The target is the bacterial cell division protein ZapA: MPRAPPNAATRPWDRRRPPVTDPERRSSVTVRIAGEEHTIRANAEPEYTRSCASYVDDRISEIRSQGALVETHKAAILAALSISDELLRAREELERVRKEVGSLATKLARRIEAELAAADSE

The starting binder is a 114-residue nanobody: DVQLQESGGGLVQAGGSLRLSCAASGSISGFVRLGWWRQAPGKEREFVARIERDGSTLLADSVKGRFTISIDSAENTLALQMNRLKPEDTAVYYCFAQGIFKYWGQGTQVTVSS

In silico complex, binder last:
């Protein structure tokens, strides 16, 4: 059920929200990672910090699910390496997509130029 | 927000099979990771399986060789095929979808009788 927005004469909601990270704004969030509570102070909204913590905790759980007895310290290092690998692969894929978009844009520009040149030859 | 709904749970004898499905309100192929966790009464939530956008999968050692995770793009569903079920597989099974945030289904009960 949608809520009616305030009238335009009132700026009811400043859409200049702080970015995901804001050096001037700190928050304190308690999260549970690997069975232990941690209080994290960060320059991000609490929901984002919780998402990061959940991502790490999930990765630790995945590593421990692979059968080997792994102490918490080693599981955390393996999780960091795994997440770093995921990050590096995501950056590589982003660069590949950027190159593909650039190539497509060039191909489109050349086709338009060819059609304009053909139109001018009349 | 994405809504996830599990189905296919139930009661089955040990050695039997079940197929769980997870339907999403949005395109399931848009998530970087999809998967299943389970929780037995009085126990912590436990990773079961995941599948990534590139098709790679990971299964917990306790279910490897018995469970298969897959995506049905035509039906926009995530599936978990569970074979050779054991009483220790008894749990509520939750599907999840991971983007920047993680979304969870409400869970479906799987009970394996000996």
């Amino acid at each position: 059920m949608p809520r009616a927005p305030p009238n335009a004469a009132t700026r009811p909601w400043d859409r200049r929200r702080p970015p995901v990270t804001d050096p001037e704004r700190r928050s304190s969030v308690t999260v549970r990672i690997a069975g232990e509570e941690h209080t994290i102070r960060a320059n991000a909204e609490p929901e984002y910090t919780r998402s990061c913590a959940s991502y790490v905790d999930d990765r630790i759980s995945e590593i421990r699910s692979q059968g080997a007895l792994v102490e918490t310290h080693k599981a955390a290092i393996l999780a960091a390496l795994s997440i770093s690998d995921e990050l590096l692969r995501a950056r590589e894929e982003l660069e590949r997509v950027r190159k593909e978009v650039g190539s497509l844009a060039t191909k489109l520009a050349r086709r338009i130029e060819a059609e304009l040149a053909a139109a001018d030859s009349e | 927000d994405v809504q996830l709904q599990e189905s296919g749970g139930g009661l089955v004898q040990a050695g039997g099979s079940l197929r769980l499905s997870c339907a999403a309100s949005g395109s399931i192929s848009g998530f970087v990771r999809l998967g299943w966790w389970r929780q037995a009464p009085g126990k912590e939530r436990e990773f079961v399986a995941r599948i990534e956008r590139d098709g790679s999968t990971l299964l917990a050692d306790s279910v490897k060789g018995r469970f298969t995770i897959s995506i049905d793009s035509a039906e926009n569903t995530l599936a978990l095929q569970m074979n050779r079920l054991k009483p220790e597989d008894t749990a509520v099974y939750y599907c999840f979808a991971q983007g920047i945030f993680k979304y969870w289904g409400q869970g479906t009960q799987v009970t394996v009788s000996s």

The site is a largely helical, polar stretch of ZapA running from E47 to G67, together with E86. The binder's CDR3 lies against the E47 to D58 end, its CDR2 meets E62 and Q66, and CDR1 reaches Y55 and E86. Binder framework residues W37, F47 and D61 add contacts between target D58 and G67. Numbering runs sequentially along each chain and follows no antibody scheme. All structures and binding outcomes here are computed, not measured.

Trial 1 makes two CDR3 swaps, I100L and K102R. Binder I100 hydrogen-bonds through its backbone to target S51, and K102 forms a salt bridge with target D58. When the pair is introduced into the starting design, predicted binding declines sharply. The variant has no reliable placement on the target. Both swaps preserve chemical class, so shape may matter here, but their effects cannot be separated.

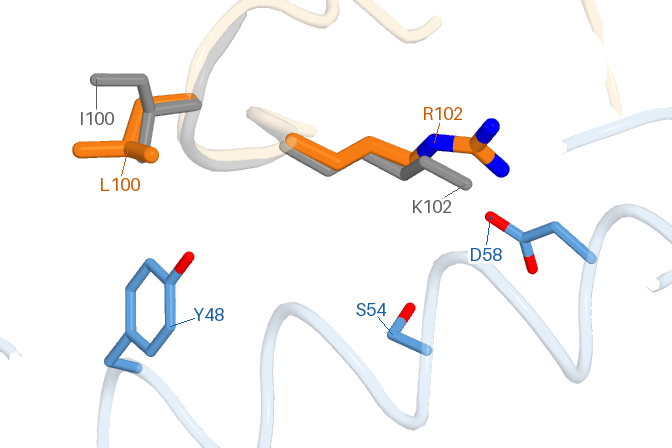
I100L and K102R are overlaid on the earlier pose near Y48, S54 and D58, with old side chains gray, new ones orange and target residues blue. Here and below, any dashes link polar atoms that lie close in one sampled model; some don't hold up in repeat predictions, and the text doesn't count them.

Trial 2 is R53L, at a CDR2 position with no steady target contact. Predicted binding strength for this variant is far lower than for the starting design. No convincing complex emerges, and the contacts do not explain why.

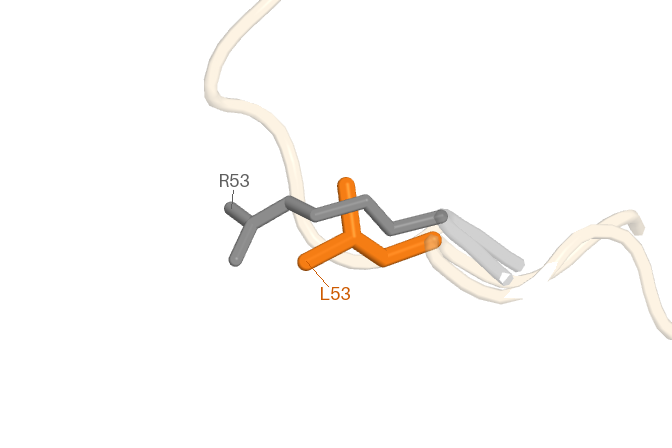
R53L is overlaid on the earlier pose, with no target residue near enough to draw.

Trial 3 combines I100V and F101L in CDR3. Binder I100 has its backbone bond to target S51, while F101 rests against target E47 and S51. Once these swaps are made, the binder is expected to grip the target far more tightly than the starting design does.

The pose shifts. V100 has no steady contact, and L101 settles against P5 and A8 near the target's N-terminus. Binder W37 and R45 both meet target W13, though R45 also nears the like charge of target R11. Binder R33 loses its hydrogen bond to target Y55, and binder L58 leaves target E62. Smaller hydrophobic side chains may let the loop seat more easily, but neither swap can be credited alone. Both carry forward in the best design so far.

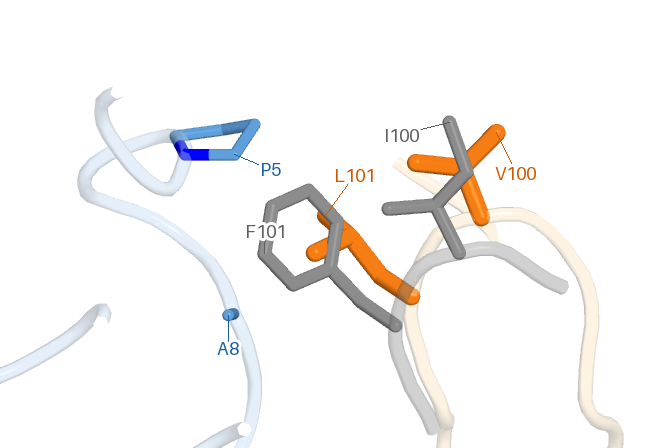
F101L and I100V are shown with target P5 and A8, the old binder overlaid on the new pose.

Trial 4 is R33Y in CDR1. Binder R33 forms a salt bridge with target E86 while sitting close to the positive target R59. With R33Y, predicted affinity falls steeply. The binder finds no dependable pose. Tyrosine removes the possible repulsion from R59 but also the bridge, which may be worth more.

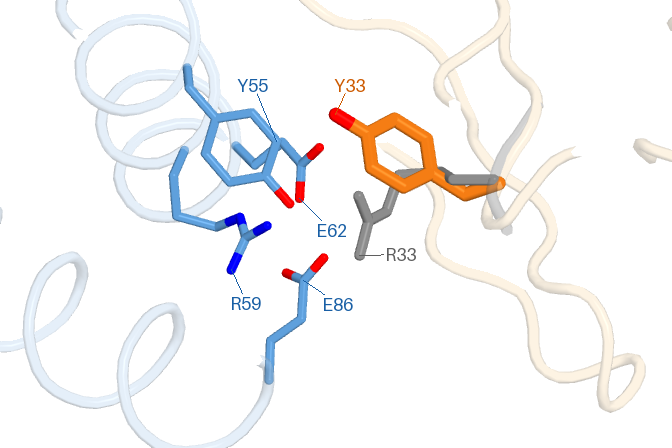
R33Y is overlaid on the earlier pose beside target Y55, R59, E62 and E86.

Trial 5 is L58D, replacing a CDR2 leucine that lies against target Q66. When it is introduced into the best design so far, modelled binding declines heavily. The complex is left poorly defined. Aspartate gives up a nonpolar surface and brings negative charge near target E62, and either could be costly.

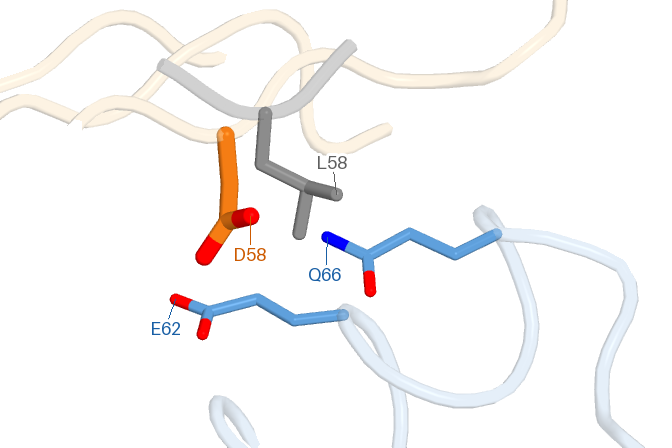
L58D is shown with target E62 and Q66.

Trial 6 pairs L58E with K102N, changing the binder residues that touch target Q66 and bridge to target D58. Predicted binding strength is much lower than for the best design so far. No trustworthy pose results. Each swap makes the binder more negative against an acidic surface, a plausible cost that cannot be assigned to just one.

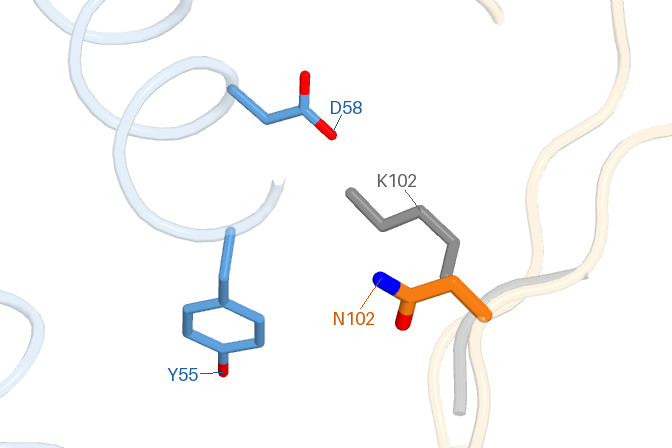
K102N is overlaid on the earlier pose near target Y55 and D58.

Trial 7 puts two aromatics into CDR3, Q98F and K102Y. Binder Q98 leans on target Y55, and K102 pairs with target D58. Once both are made, the binder is expected to hold the target far more loosely than the best design so far does. Its position becomes uncertain. The rings could crowd the loop, and tyrosine cannot replace lysine's charge.

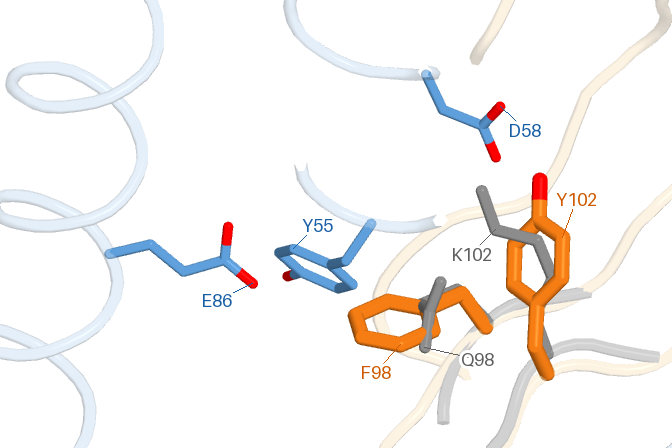
K102Y and Q98F are overlaid on the earlier pose with target Y55, D58 and E86.

Trial 8 combines R33D and L101I. Binder R33 bridges to target E86, and L101 contacts target P5 and A8. With these swaps, computed affinity drops a long way. There is no reliable complex to inspect. Aspartate might suit target R59 but would probably repel E86, and isoleucine's different branching may also contribute.

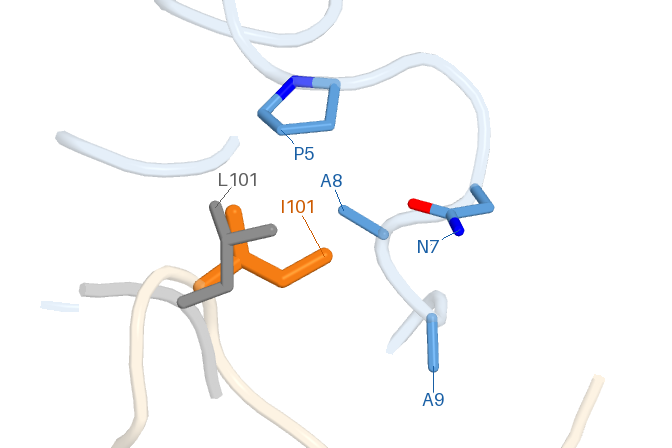
L101I is overlaid on the earlier pose among target P5, N7, A8 and A9.

Trial 9 is R33Q, again at the binder position between target R59 and E86. When glutamine goes into the best design so far, predicted binding weakens greatly. The variant does not settle into a clear pose. Glutamine is polar and flexible but neutral, suggesting that hydrogen-bonding ability cannot stand in for positive charge here.

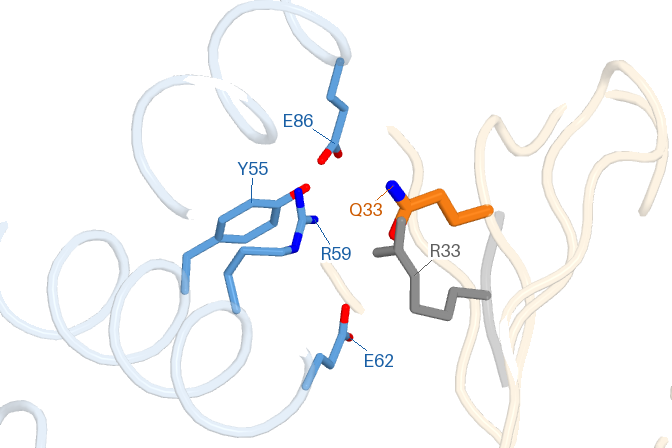
R33Q is shown with target Y55, R59, E62 and E86.

Trial 10 is R50Q, at the CDR2 arginine that forms a salt bridge with target E62. Modelled binding strength is far below that of the best design so far. The binder cannot be placed with confidence. The likely cost is the lost charge pairing with E62, although only this one replacement is tested.

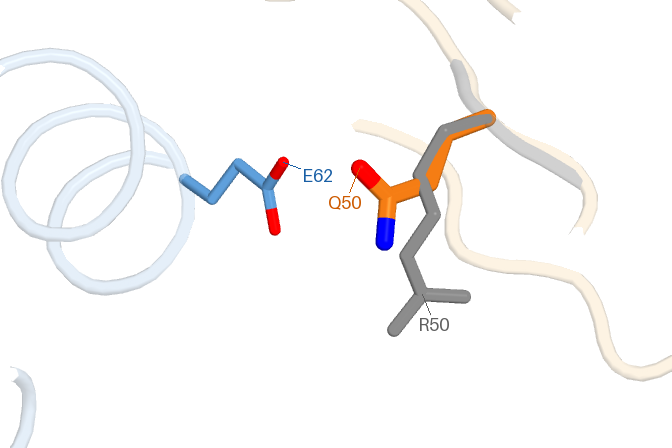
R50Q is overlaid on the earlier pose beside target E62.

Trial 11 makes L58F and L59E in CDR2. Both leucines meet target Q66, L58 by packing and L59 through a backbone hydrogen bond. Once they are swapped, the binder is expected to grip more loosely than the best design so far does.

A pose survives, but F58 and E59 only graze Q66. Binder K64 also loses a hydrogen bond to Q66, while binder D61 gains one to the backbone of target G67. That gain apparently does not offset the weakened hold around Q66.

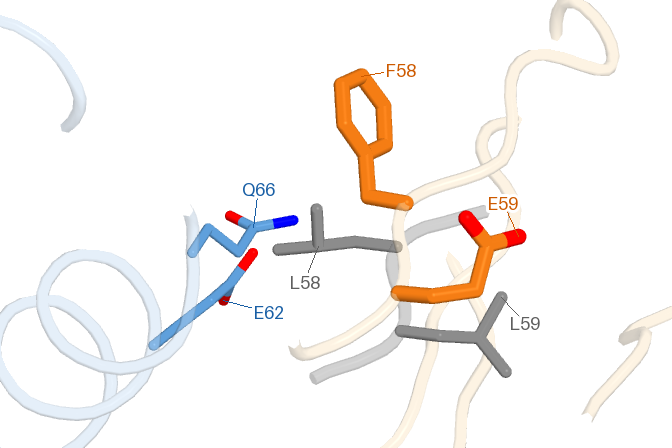
L58F and L59E are shown with target E62 and Q66.

Trial 12 is R33K, replacing the binder's partner for target E86. With lysine there, predicted affinity stays about where it was. K33 keeps the salt bridge and remains near target R59. Set beside the tyrosine and glutamine results, this suggests that positive charge matters more than arginine's particular shape. R33 is retained.

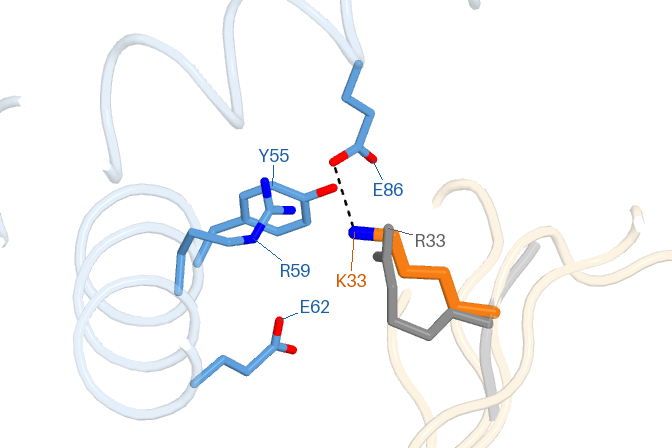
R33K is shown with target Y55, R59, E62 and E86.

Trial 13 joins R33H and Q98M, altering the bridge to target E86 and the contact with target Y55. When they enter the best design so far, computed binding declines severely. No credible pose is found. Histidine is short and mostly uncharged at neutral pH, so the result fits the pattern at position 33, though methionine's part is unknown.

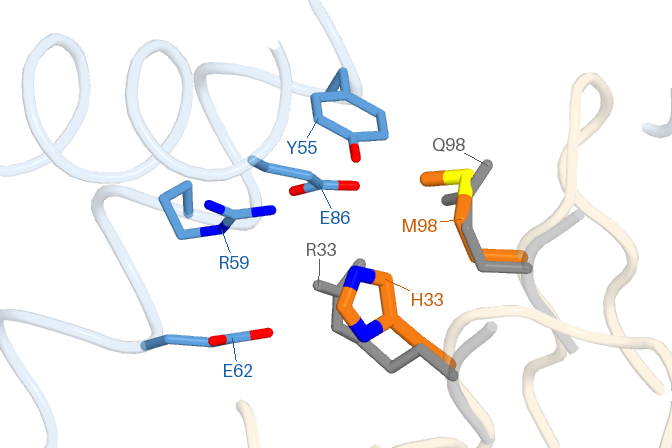
R33H and Q98M are overlaid on the earlier pose with target Y55, R59, E62 and E86.

Trial 14 combines L58N and L59Y, at the two CDR2 leucines touching target Q66. Predicted binding strength is much lower than for the best design so far. The docking is again uncertain. Asparagine may lack the nonpolar surface that leucine offers Q66, but this trial cannot separate that from the added tyrosine.

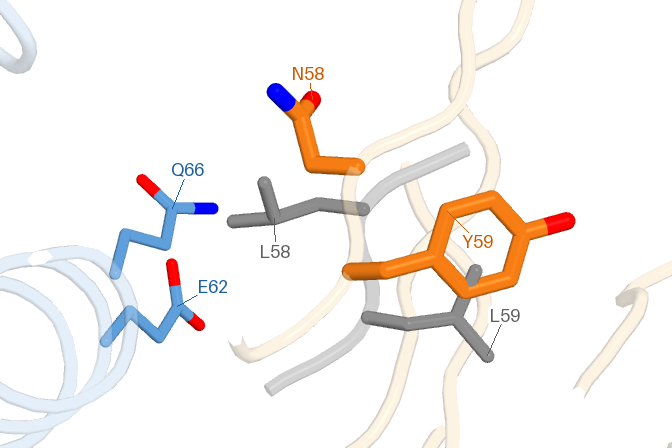
L58N and L59Y are shown with target E62 and Q66.

Trial 15 makes L58W and L101F. Binder L58 touches target Q66, and L101 touches target P5 and A8. Once both are made, the modelled grip is far looser than that of the best design so far. The variant has no well-defined pose. Both swaps add aromatic bulk, one by restoring the starting phenylalanine, so hydrophobicity alone seems insufficient.

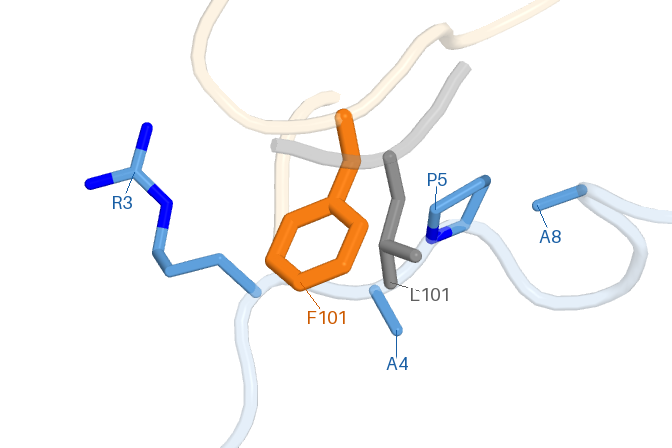
L101F is shown with target R3, A4, P5 and A8.

Trial 16 is Q98R, at the CDR3 glutamine resting on target Y55. With this swap, predicted affinity rises. R98 still lies against Y55, and adds hydrogen bonds to target S51 and S54 and a salt bridge with target D58.

The pose shifts as well. Binder R33 regains its bond to target Y55, L58 returns to target E62, and V100 meets target Y48, while binder W37 and R45 leave the target's N-terminal segment. Arginine probably suits this spot because its long side chain can lie along the tyrosine while its charged tip reaches several polar partners. Q98R carries forward into the best design so far.

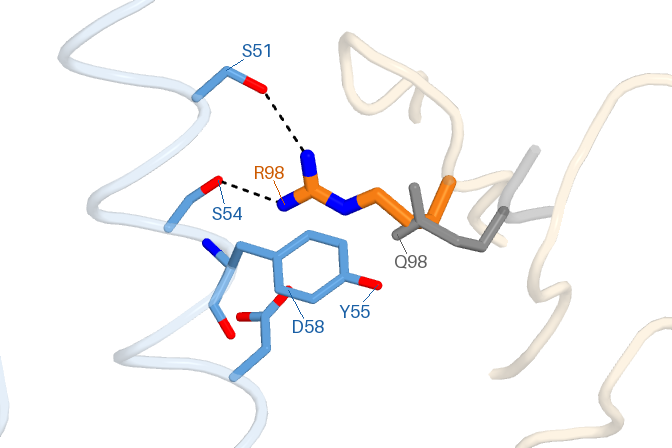
Q98R is shown with target S51, S54, Y55 and D58.

Trial 17 pairs R98K with L101S. Binder R98 engages target S51, S54, Y55 and D58, and L101 now rests on target E47. When these swaps are introduced into the best design so far, predicted binding declines sharply.

In the shifted pose, K98 only brushes Y55 and S101 has no lasting contact. Binder K102 gains a hydrogen bond to target S54, but R33 loses its bond to Y55, and V100 loses both its packing on target Y48 and its backbone bond to S51. Lysine may be unable to reproduce arginine's network, though shrinking L101 could also loosen the loop.

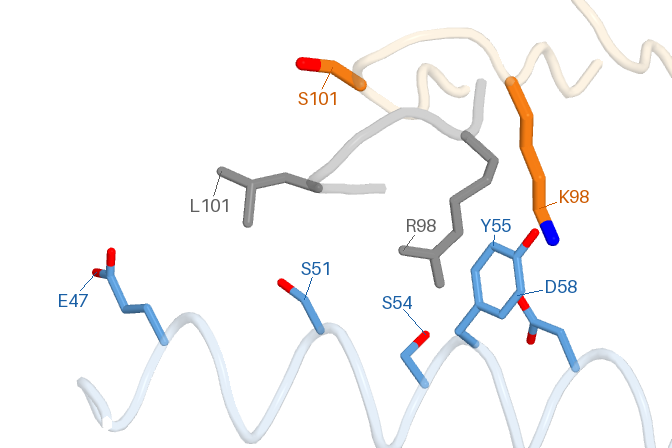
R98K and L101S are shown with target E47, S51, S54, Y55 and D58.

Trial 18 is L59Y alone, at the binder residue whose backbone bonds to target Q66. Predicted binding strength is about level with that of the best design so far. Y59 keeps the backbone bond, although the pose shifts and binder K64 loses its bond to Q66. This tolerance points to L58N as the likelier problem in trial 14, with the caveat that Q98R was absent then. L59 is retained.

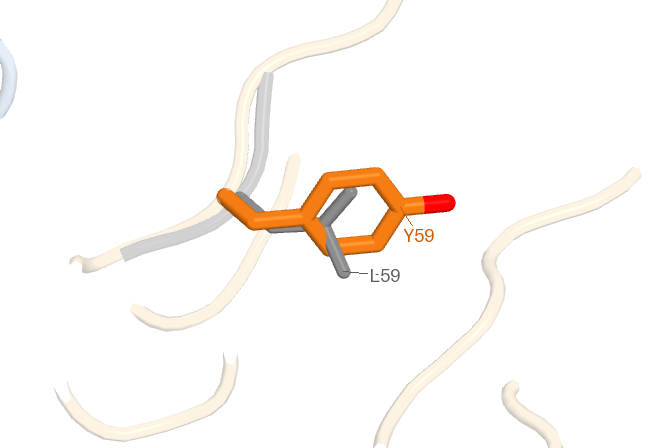
L59Y is shown with the old binder overlaid on the new pose and no target residue close enough to draw.

The best design overall comes from trial 16 and carries Q98R, I100V and F101L: DVQLQESGGGLVQAGGSLRLSCAASGSISGFVRLGWWRQAPGKEREFVARIERDGSTLLADSVKGRFTISIDSAENTLALQMNRLKPEDTAVYYCFARGVLKYWGQGTQVTVSS

It is predicted to bind far better than the starting design, with moderate confidence in the modelled interface.

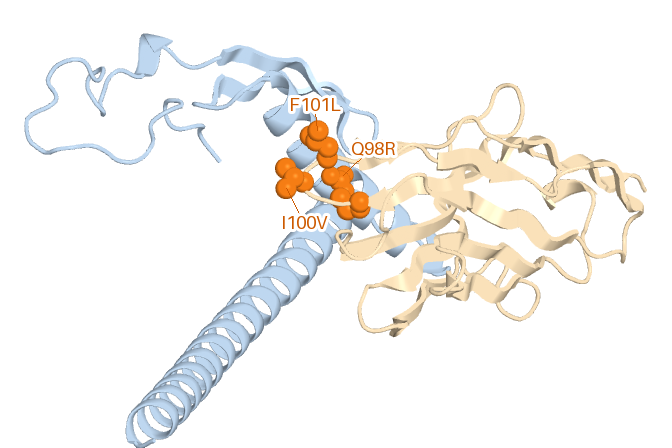
The whole final complex is shown with the target pale blue, the binder pale orange and the side chains that differ from the start as orange spheres.

The predictions favor a binder that meets ZapA's acidic residues with positive side chains: arginine or lysine at 33 for target E86, arginine at 50 for target E62, and arginine at 98 for target D58 and the neighboring S51, S54 and Y55. Binder K102 also bridges to D58 and seems worth keeping, though it is never swapped alone.

Around those charges, the predictions favor modest aliphatic side chains: V100 against target Y48 and L101 against target E47, supported as a pair, and L58 against target E62 and Q66. Position 59 binds Q66 through its backbone and accepts tyrosine as well as leucine. Binder framework residues W37, F47, D61 and K64 complete the interface but are untested.

The predictions argue against removing the positive charge at 33 or 50 and against an acid at 58. Aromatics at 58, 98, 101 and 102 also fare poorly, although only in combined swaps. Even a residue with no steady contact deserves care, since replacing binder R53 with leucine brings a large predicted loss.